# A nanobody against an RNA recognition motif

A phenylalanine ends the target chain, offering a binder a large hydrophobic ring beside a β-sheet rich in isoleucine. The target is an RNA recognition motif from Oceanospirillales, and the binder is a 120-residue nanobody. Every structure and binding outcome here is a computed prediction, and nothing is measured.

Target: MNIILAGFTSDVTEAELRELLSRYAEVDELEIIPGDLPEQTVAILTVEASNAEAHWVSRRLTGLYWHGHSLRAYVSLF

Starting nanobody: QVQLQESGGGLVQAGGSLRLSCAASGSIGRILESGWYRQAPGKQRELLASILLDILIAYADSVKDRFTISRDNAKNTVYLQINSLKPEDTAVYYCNSRLHLGRRTYEYYWGQGTQVTVSS

The two are predicted to dock like this:
Amino acid sequence: MNIILAGFTSDVTEAELRELLSRYAEVDELEIIPGDLPEQTVAILTVEASNAEAHWVSRRLTGLYWHGHSLRAYVSLF
Amino acid sequence: QVQLQESGGGLVQAGGSLRLSCAASGSIGRILESGWYRQAPGKQRELLASILLDILIAYADSVKDRFTISRDNAKNTVYLQINSLKPEDTAVYYCNSRLHLGRRTYEYYWGQGTQVTVSS
């Protein structure tokens, strides 16, 4: 399952994200994708989870305040 | 106001090709993900192809050798190239997209559909 993580900026590292995410899910792959502006940065997470588990993880991440960021997470439409 | 609009459908002979477009209009930052679906009369809507940013592309087995999804970020448009068309490909084709609208706002939209008709 793929999860889109947003709400952080380009100053966040992959290591910081992996440390956070290890508390919520087993992440197989993580890719940080920049946008034209720092606040457009997203991460794409590949997780070993069912659709329901991925939605549960996304709800736990949405609204989380972390390193000065208010996070949002969405299960990929596909 | 933000909208998705499909275009590029029409009547085509079997063996032909069309390129469908799904254009996002309005004040948007970018397309995060998109999917193409179709629905024939009396059938369930089926997922054909999906694209997440520029990095993850997936196809339904039924179309994977004939259809190609792509995107043009400068135009905020997602395309579906549909080749080697068969009469059984006749359907209304829909796109959906998750759009980044700016100020960390993310919204999900469907287009209204475009008719593809394949004659024998």

Numbering is sequential along each chain, rather than by an antibody scheme. All mutations are in the nanobody's binding loops, CDR1 to CDR3. Each trial is built on, and compared with, the best design so far.

## CDR1 and CDR2 at the target's sheet

Trial 1. In CDR1, Arg30 hydrogen-bonds to the backbone of target Pro34 and Gln40. Ile55 in CDR2 grazes target Glu31, Ile33 and Ile44, and Arg104 in CDR3 rests on target Gly7. What follows from p.Arg30Phe, p.Ile55Gly and p.Arg104Glu?

Result: A predicted loss, with no reliable pose. Phenylalanine cannot replace arginine's hydrogen bonds, a plausible but unisolated cause.

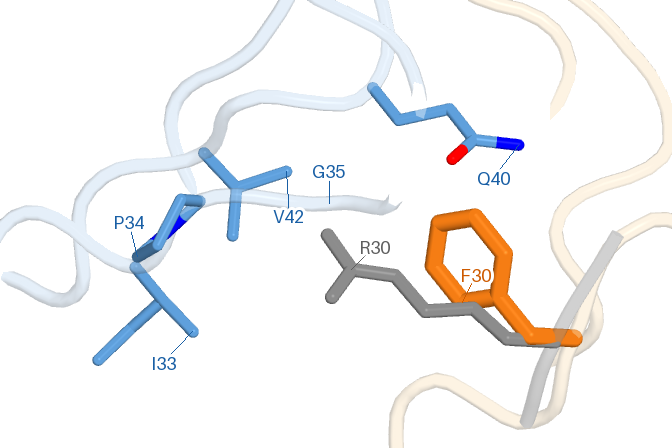
Nanobody p.Arg30Phe overlaid near target Pro34 and Gln40, with the old side chain gray, the new one orange and target residues blue. These views use one predicted model apiece and draw its polar contacts as dashes; the text counts only contacts that most of the models share.

Trial 2. Leu52 in CDR2 lies against target Ile4 and Ile44. What does p.Leu52Glu do?

Result: A large predicted loss, and the binding mode becomes uncertain. Burying a charge against these isoleucines probably costs hydration without offering any polar partner.

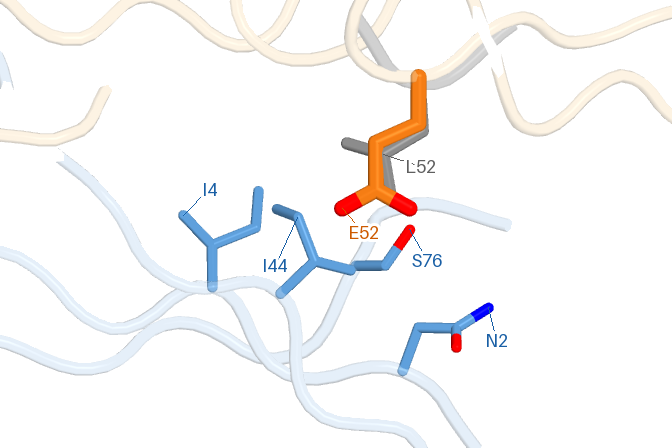
An overlay of p.Leu52Glu beside target Ile4 and Ile44.

Trial 3. Leu52 and Ile55 touch the target's isoleucines, while His100 in CDR3 meets target Gln40. How do p.Leu52Val, p.Ile55Gly and p.His100Leu fare?

Result: No dependable complex emerges, and the predicted loss is large. Shorter CDR2 side chains may leave the sheet poorly covered, though losing histidine could also matter.

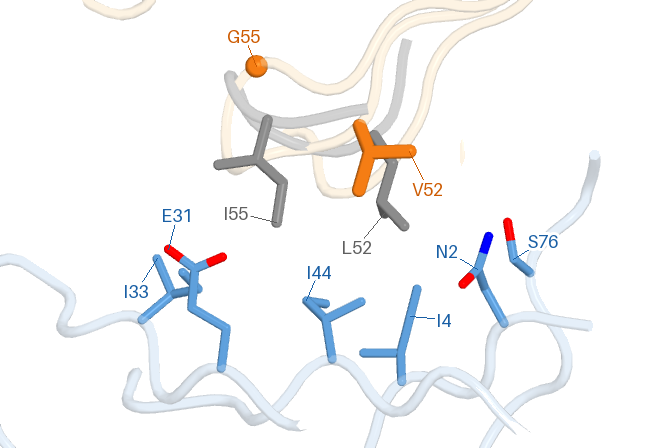
Overlaid p.Leu52Val and p.Ile55Gly near target Ile4, Ile33 and Ile44.

Trial 4. Leu56 in CDR2 only brushes target Asn2 and Ile44. What is the effect of p.Leu56Phe?

Result: A large predicted loss, without a trustworthy pose. Such light contacts do not explain it, though a bulky, wholly nonpolar ring may suit this partly polar edge poorly.

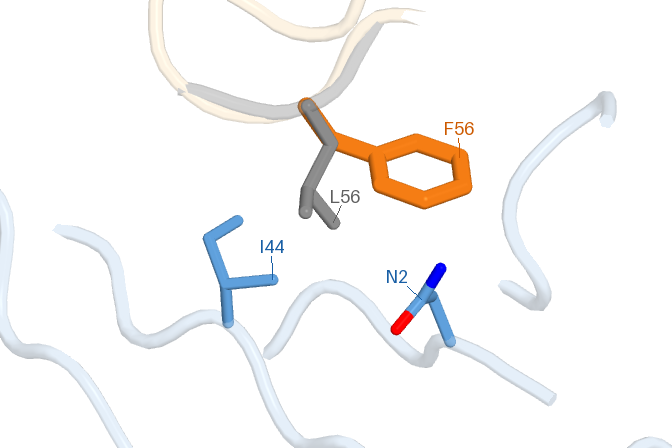
An overlay of p.Leu56Phe by target Asn2 and Ile44.

Trial 5. Gly29 in CDR1 has no stable partner, Leu52 covers target Ile4 and Ile44, and Tyr106 in CDR3 contacts target Ala6 and Tyr74. What about p.Gly29Asn, p.Leu52Phe and p.Tyr106Trp?

Result: These bring a large predicted loss and leave the placement unresolved. All three add bulk, so crowding is a reasonable guess.

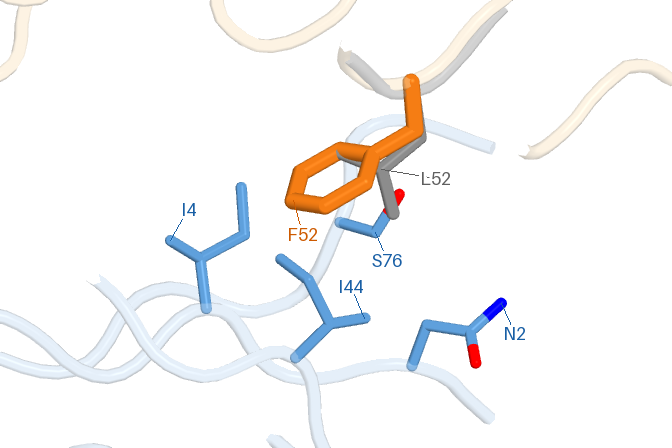
Overlaid p.Leu52Phe next to target Ile4 and Ile44.

Trial 6. In CDR2, Leu53 sits on target Ile33 and Ile44. Neither Ala58 nor CDR3's Thr105 holds a steady contact. How do p.Leu53Ile, p.Ala58Gly and p.Thr105Ser compare?

Result: A predicted gain, and all three are carried forward. Ile53 keeps target Ile33, and Gly58 grazes target Phe78. Leu56 settles on target Ile44 and Tyr106 reaches target Arg72, while Glu33 loses its hydrogen bond to target Ser76 and Tyr108 loosens from target Leu77. The loops may seat better, but no single mutation can be credited.

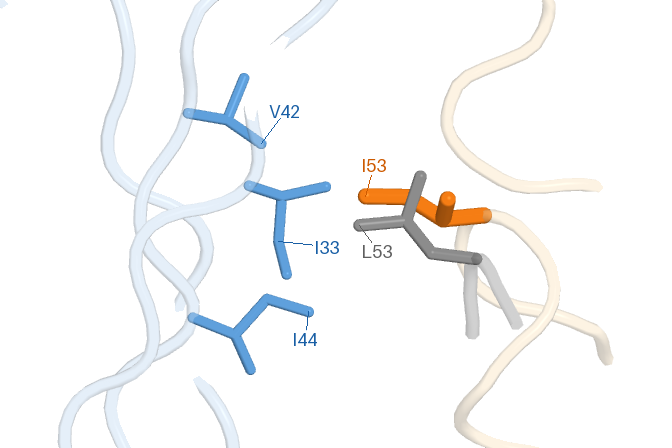
The p.Leu53Ile site with target Ile33, Val42 and Ile44.

## The target's tail and flanking loops

Trial 7. Ser50 in CDR2 nestles against target Leu77 and Phe78, and Asn96 in CDR3 skims that leucine. Tyr106 contacts target Ala6 and Arg72 and hydrogen-bonds to the target's Gly7 backbone. What comes of p.Ser50Glu, p.Asn96Gln and p.Tyr106Asp?

Result: The predicted loss is large, with no convincing pose. Glutamate may be too big and polar for the hydrophobic tail, and aspartate lacks tyrosine's broad packing surface.

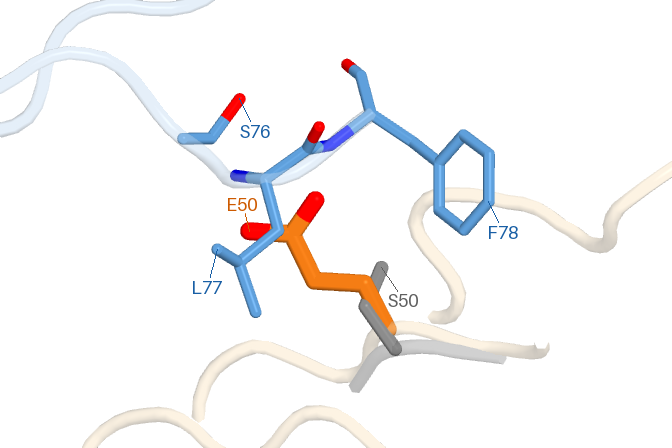
An overlay of p.Ser50Glu against target Ser76, Leu77 and Phe78.

Trial 8. Gly58 and CDR3's Tyr108 lightly touch target Phe78 and Leu77, respectively, while Tyr106 spans target Ala6, Gly7 and Arg72. How do p.Gly58Leu, p.Tyr106Gly and p.Tyr108Val perform?

Result: A large predicted loss, with the nanobody's position in doubt. Removing the well-connected ring at 106 is the likeliest contributor.

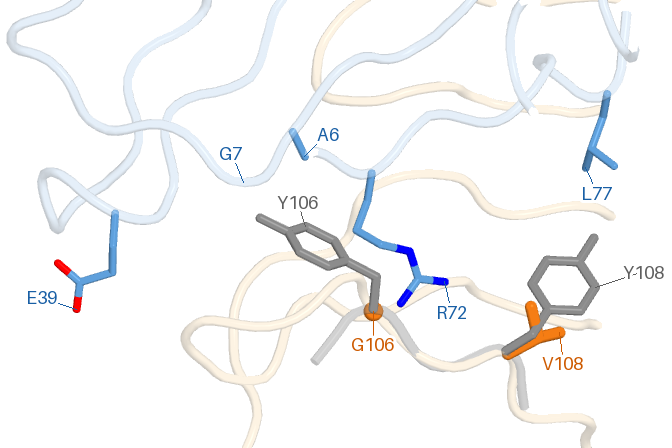
Overlaid p.Tyr106Gly and p.Tyr108Val near target Ala6, Arg72 and Leu77.

Trial 9. Ser50 meets target Leu77 and Phe78, Leu56 rests on target Ile44, and Arg104 now just grazes target Arg72. What happens with p.Ser50Asp, p.Leu56Asp and p.Arg104Gly?

Result: The complex cannot be modelled with confidence, a large predicted loss. The aspartates probably pay a price for placing carboxylates against hydrophobic side chains.

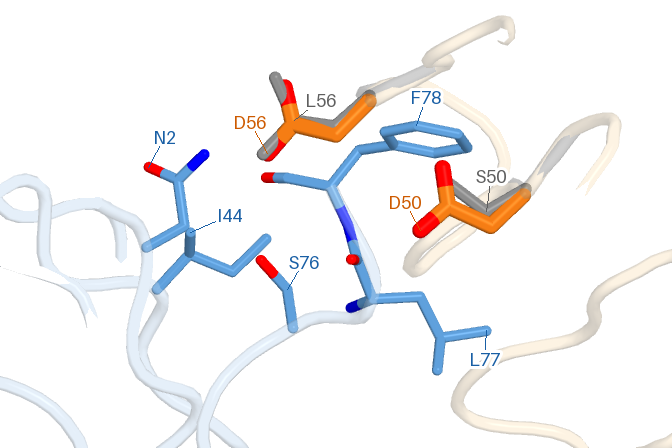
Overlaid p.Leu56Asp and p.Ser50Asp beside target Ile44, Leu77 and Phe78.

Trial 10. Gly29 lacks a steady partner, Arg30 hydrogen-bonds to the backbone of target Gln40, and Tyr59 in CDR2 brushes target Phe78. Where do p.Gly29Ala, p.Arg30Gly and p.Tyr59Arg lead?

Result: To a large predicted loss and no settled pose. Removing arginine's bond may unfasten CDR1, although the other mutations could contribute.

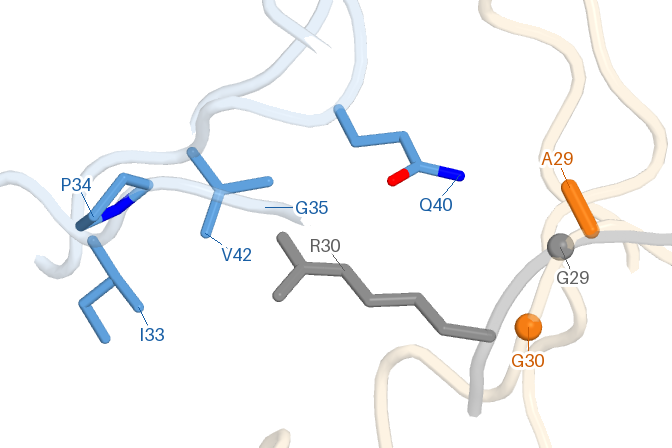
The p.Arg30Gly and p.Gly29Ala sites near target Pro34 and Gln40.

Trial 11. Arg104 makes only glancing contact with target Arg72. What does p.Arg104Gly do alone?

Result: It yields a predicted gain and joins the best design so far. Gly104 lightly touches target Ala6, Gly7 and Glu39. Dropping a long side chain may ease crowding or repulsion near the target's arginine. This also points to the aspartates as the trouble in trial 9.

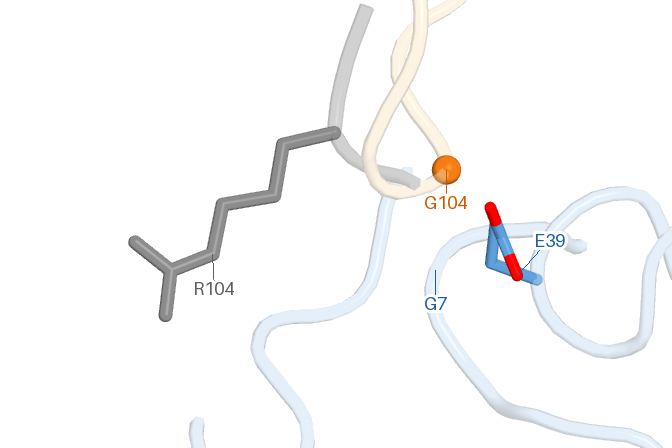
An overlay of p.Arg104Gly by target Gly7 and Glu39.

## Across the sheet, from CDR1 to CDR3

Trial 12. Arg30 lies along target Gln40 and bonds to its backbone. Leu32, also in CDR1, contacts target Ile4 and Val42, and Leu52 covers target Ile4 and Ile44. What do p.Arg30Trp, p.Leu32Gln and p.Leu52Ser bring?

Result: A large predicted loss, with no credible pose. Polar replacements probably weaken the hydrophobic center, and tryptophan is unlikely to reproduce arginine's bonding.

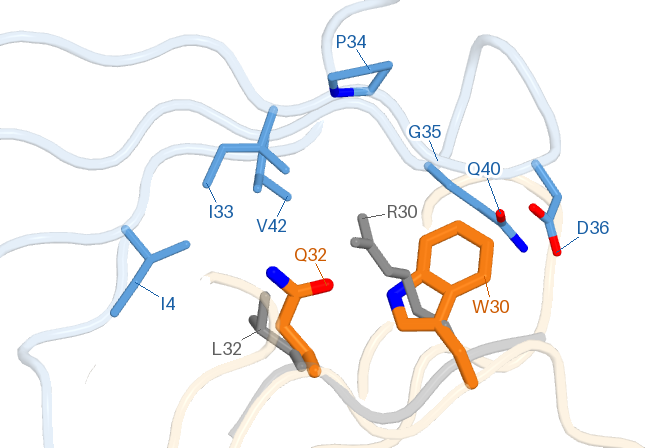
Overlaid p.Arg30Trp and p.Leu32Gln near target Ile4, Gln40 and Val42.

Trial 13. Ile53 contacts target Ile33, Tyr59 skims target Phe78, and Gly104 brushes target Ala6, Gly7 and Glu39. How do p.Ile53Leu, p.Tyr59Phe and p.Gly104Leu compare?

Result: The prediction is essentially unchanged, and none is kept. Leu53 and Phe59 retain the same partners, while Leu104 grazes target Gly7, Ser70 and Arg72. Barring offsetting effects, these positions seem tolerant, and 104 need not be glycine.

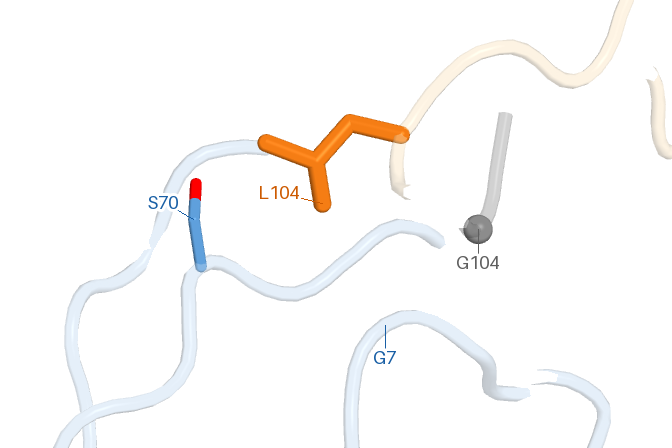
An overlay of p.Gly104Leu beside target Gly7 and Ser70.

Trial 14. Leu52 sits on target Ile4 and Ile44, Leu56 shares that Ile44, and Gly102 in CDR3 has no lasting contact. What follows from p.Leu52Ile, p.Leu56Lys and p.Gly102Ala?

Result: A large predicted gain, and all three are retained. Ile52 keeps both isoleucines and adds target Ser76, Lys56 lies against target Asn2 and Ile44, and Ala102 remains without a partner. Arg30 gains a hydrogen bond to the target's Ile33 backbone, Glu33 reaches target Ile4, and Ile53 meets target Val42. Isoleucine's branching may fit the sheet better, and lysine's hydrocarbon stem and charged tip may suit its acidic edge. Their shares cannot be separated.

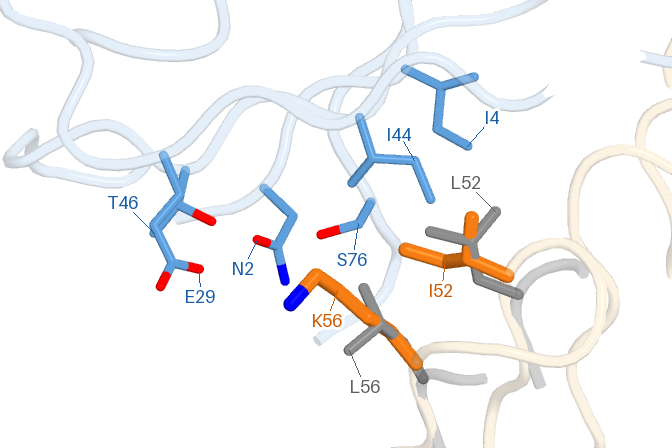
The p.Leu52Ile and p.Leu56Lys sites with target Asn2, Ile4, Glu29 and Ile44.

Trial 15. Ile55 now rests on target Ile33, Asn96 skims target Leu77, and Arg98 in CDR3 lies against target Tyr74. What is the effect of p.Ile55Leu, p.Asn96Asp and p.Arg98Lys?

Result: Modest as they look, they cause a large predicted loss and an uncertain pose. Lysine lacks arginine's flat group for lying on a ring, and aspartate adds charge near leucine, but the cause stays open.

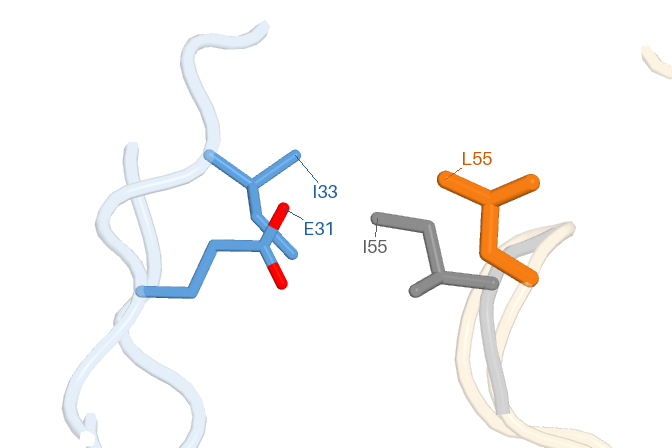
Overlaid p.Ile55Leu near target Glu31 and Ile33.

Trial 16. Arg98 contacts target Tyr74, and His100 contacts target Gln40. Tyr106 touches target Ala6, Arg72 and Tyr74 and bonds to the target's Gly7 backbone. How do p.Arg98Leu, p.His100Glu and p.Tyr106Phe fare?

Result: A large predicted loss. Leu98 and Glu100 keep the old partners, but Phe106 loses the hydrogen bond and trades target Arg72 for Val42. Ile52 picks up target Asn2, while Ile53 leaves target Val42, and the bonds from Gly29 to target Gln40 and Arg30 to target Ile33 disappear. The missing hydroxyl may matter, as may the added negative charge facing an acidic target.

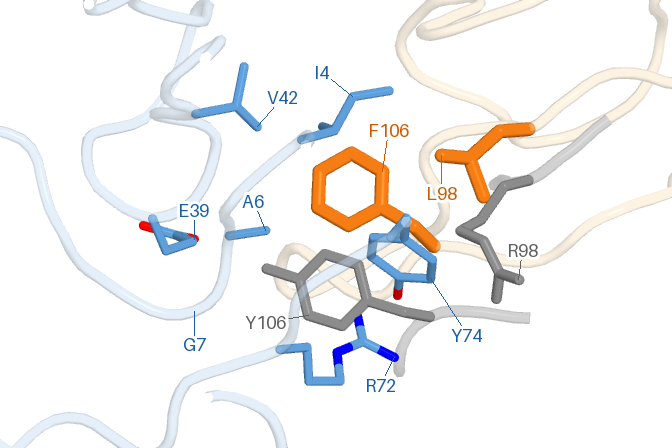
The p.Tyr106Phe and p.Arg98Leu sites with target Ala6, Gly7, Arg72 and Tyr74.

## The two ends of the target's contact surface

Trial 17. Lys56 lies against target Asn2 and Ile44. What does p.Lys56His change?

Result: The prediction stays about level, so lysine remains. His56 keeps target Ile44 and hydrogen-bonds to target Glu31, apparently offsetting the lost asparagine contact. Given phenylalanine's showing in an earlier background, polarity may be what makes a ring acceptable here.

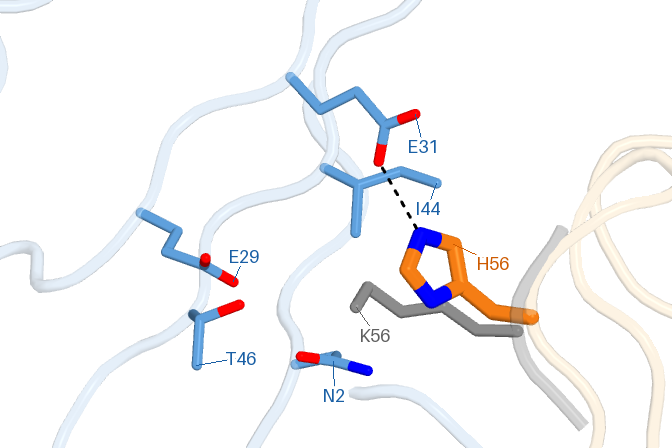
The p.Lys56His site with target Asn2, Glu31 and Ile44.

Trial 18. In CDR1, Glu33 touches target Ile4, Ser76 and Leu77 and hydrogen-bonds to that leucine's backbone. What happens with p.Glu33Ile?

Result: The predicted loss is large. The nanobody adopts a different pose, with its new isoleucine against target Gln40. Glutamate's hydrogen bond probably helps fix the orientation, which hydrophobic contact alone cannot do.

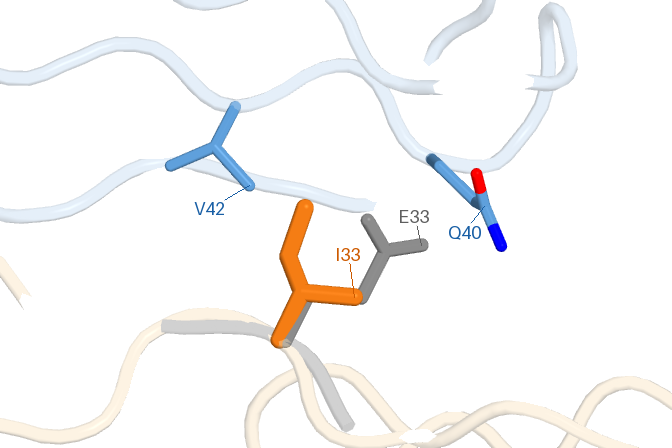
An overlay of p.Glu33Ile near target Gln40 and Val42.

## What the target wants from a binder

The best design overall comes from trial 14, a large predicted gain over the start with a confidently modelled interface. It carries p.Leu52Ile, p.Leu53Ile, p.Leu56Lys, p.Ala58Gly, p.Gly102Ala, p.Arg104Gly and p.Thr105Ser.

Final nanobody: QVQLQESGGGLVQAGGSLRLSCAASGSIGRILESGWYRQAPGKQRELLASIIIDIKIGYADSVKDRFTISRDNAKNTVYLQINSLKPEDTAVYYCNSRLHLARGSYEYYWGQGTQVTVSS

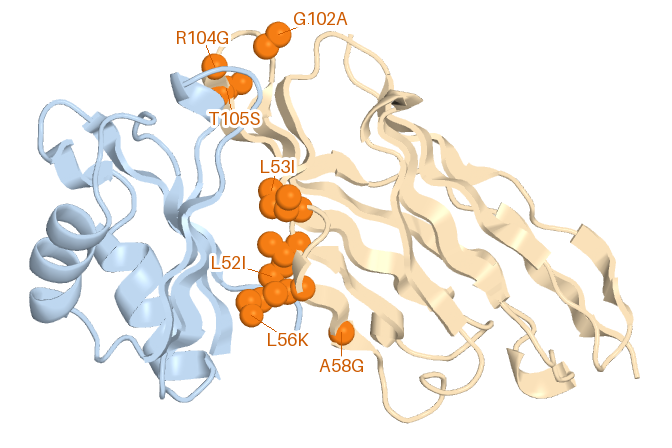
The final complex, with the target pale blue, the nanobody pale orange and side chains that differ from the start as orange spheres.

The predictions favor branched hydrophobic side chains at nanobody positions 52, 53 and 55, covering target Ile4, Ile33, Val42 and Ile44. Position 56 suits lysine or histidine, which combine packing with polarity. The target's Leu77 and Phe78 rest against framework Leu47 and the small Ser50.

Around this center, the predictions favor hydrogen bonds to the target's backbone: from Arg30 to target Ile33, Pro34 and Gln40, from Glu33 to target Leu77, and from Tyr106 to target Gly7. Arg98 and His100 add packing against target Tyr74 and Gln40, and glycine does better than arginine at 104.

The clearest things to avoid, each tested alone, are glutamate at 52, phenylalanine at 56 and isoleucine at 33. Combined mutations also argue, less directly, against acidic residues at 50 and against replacing Arg30, Arg98 or Tyr106.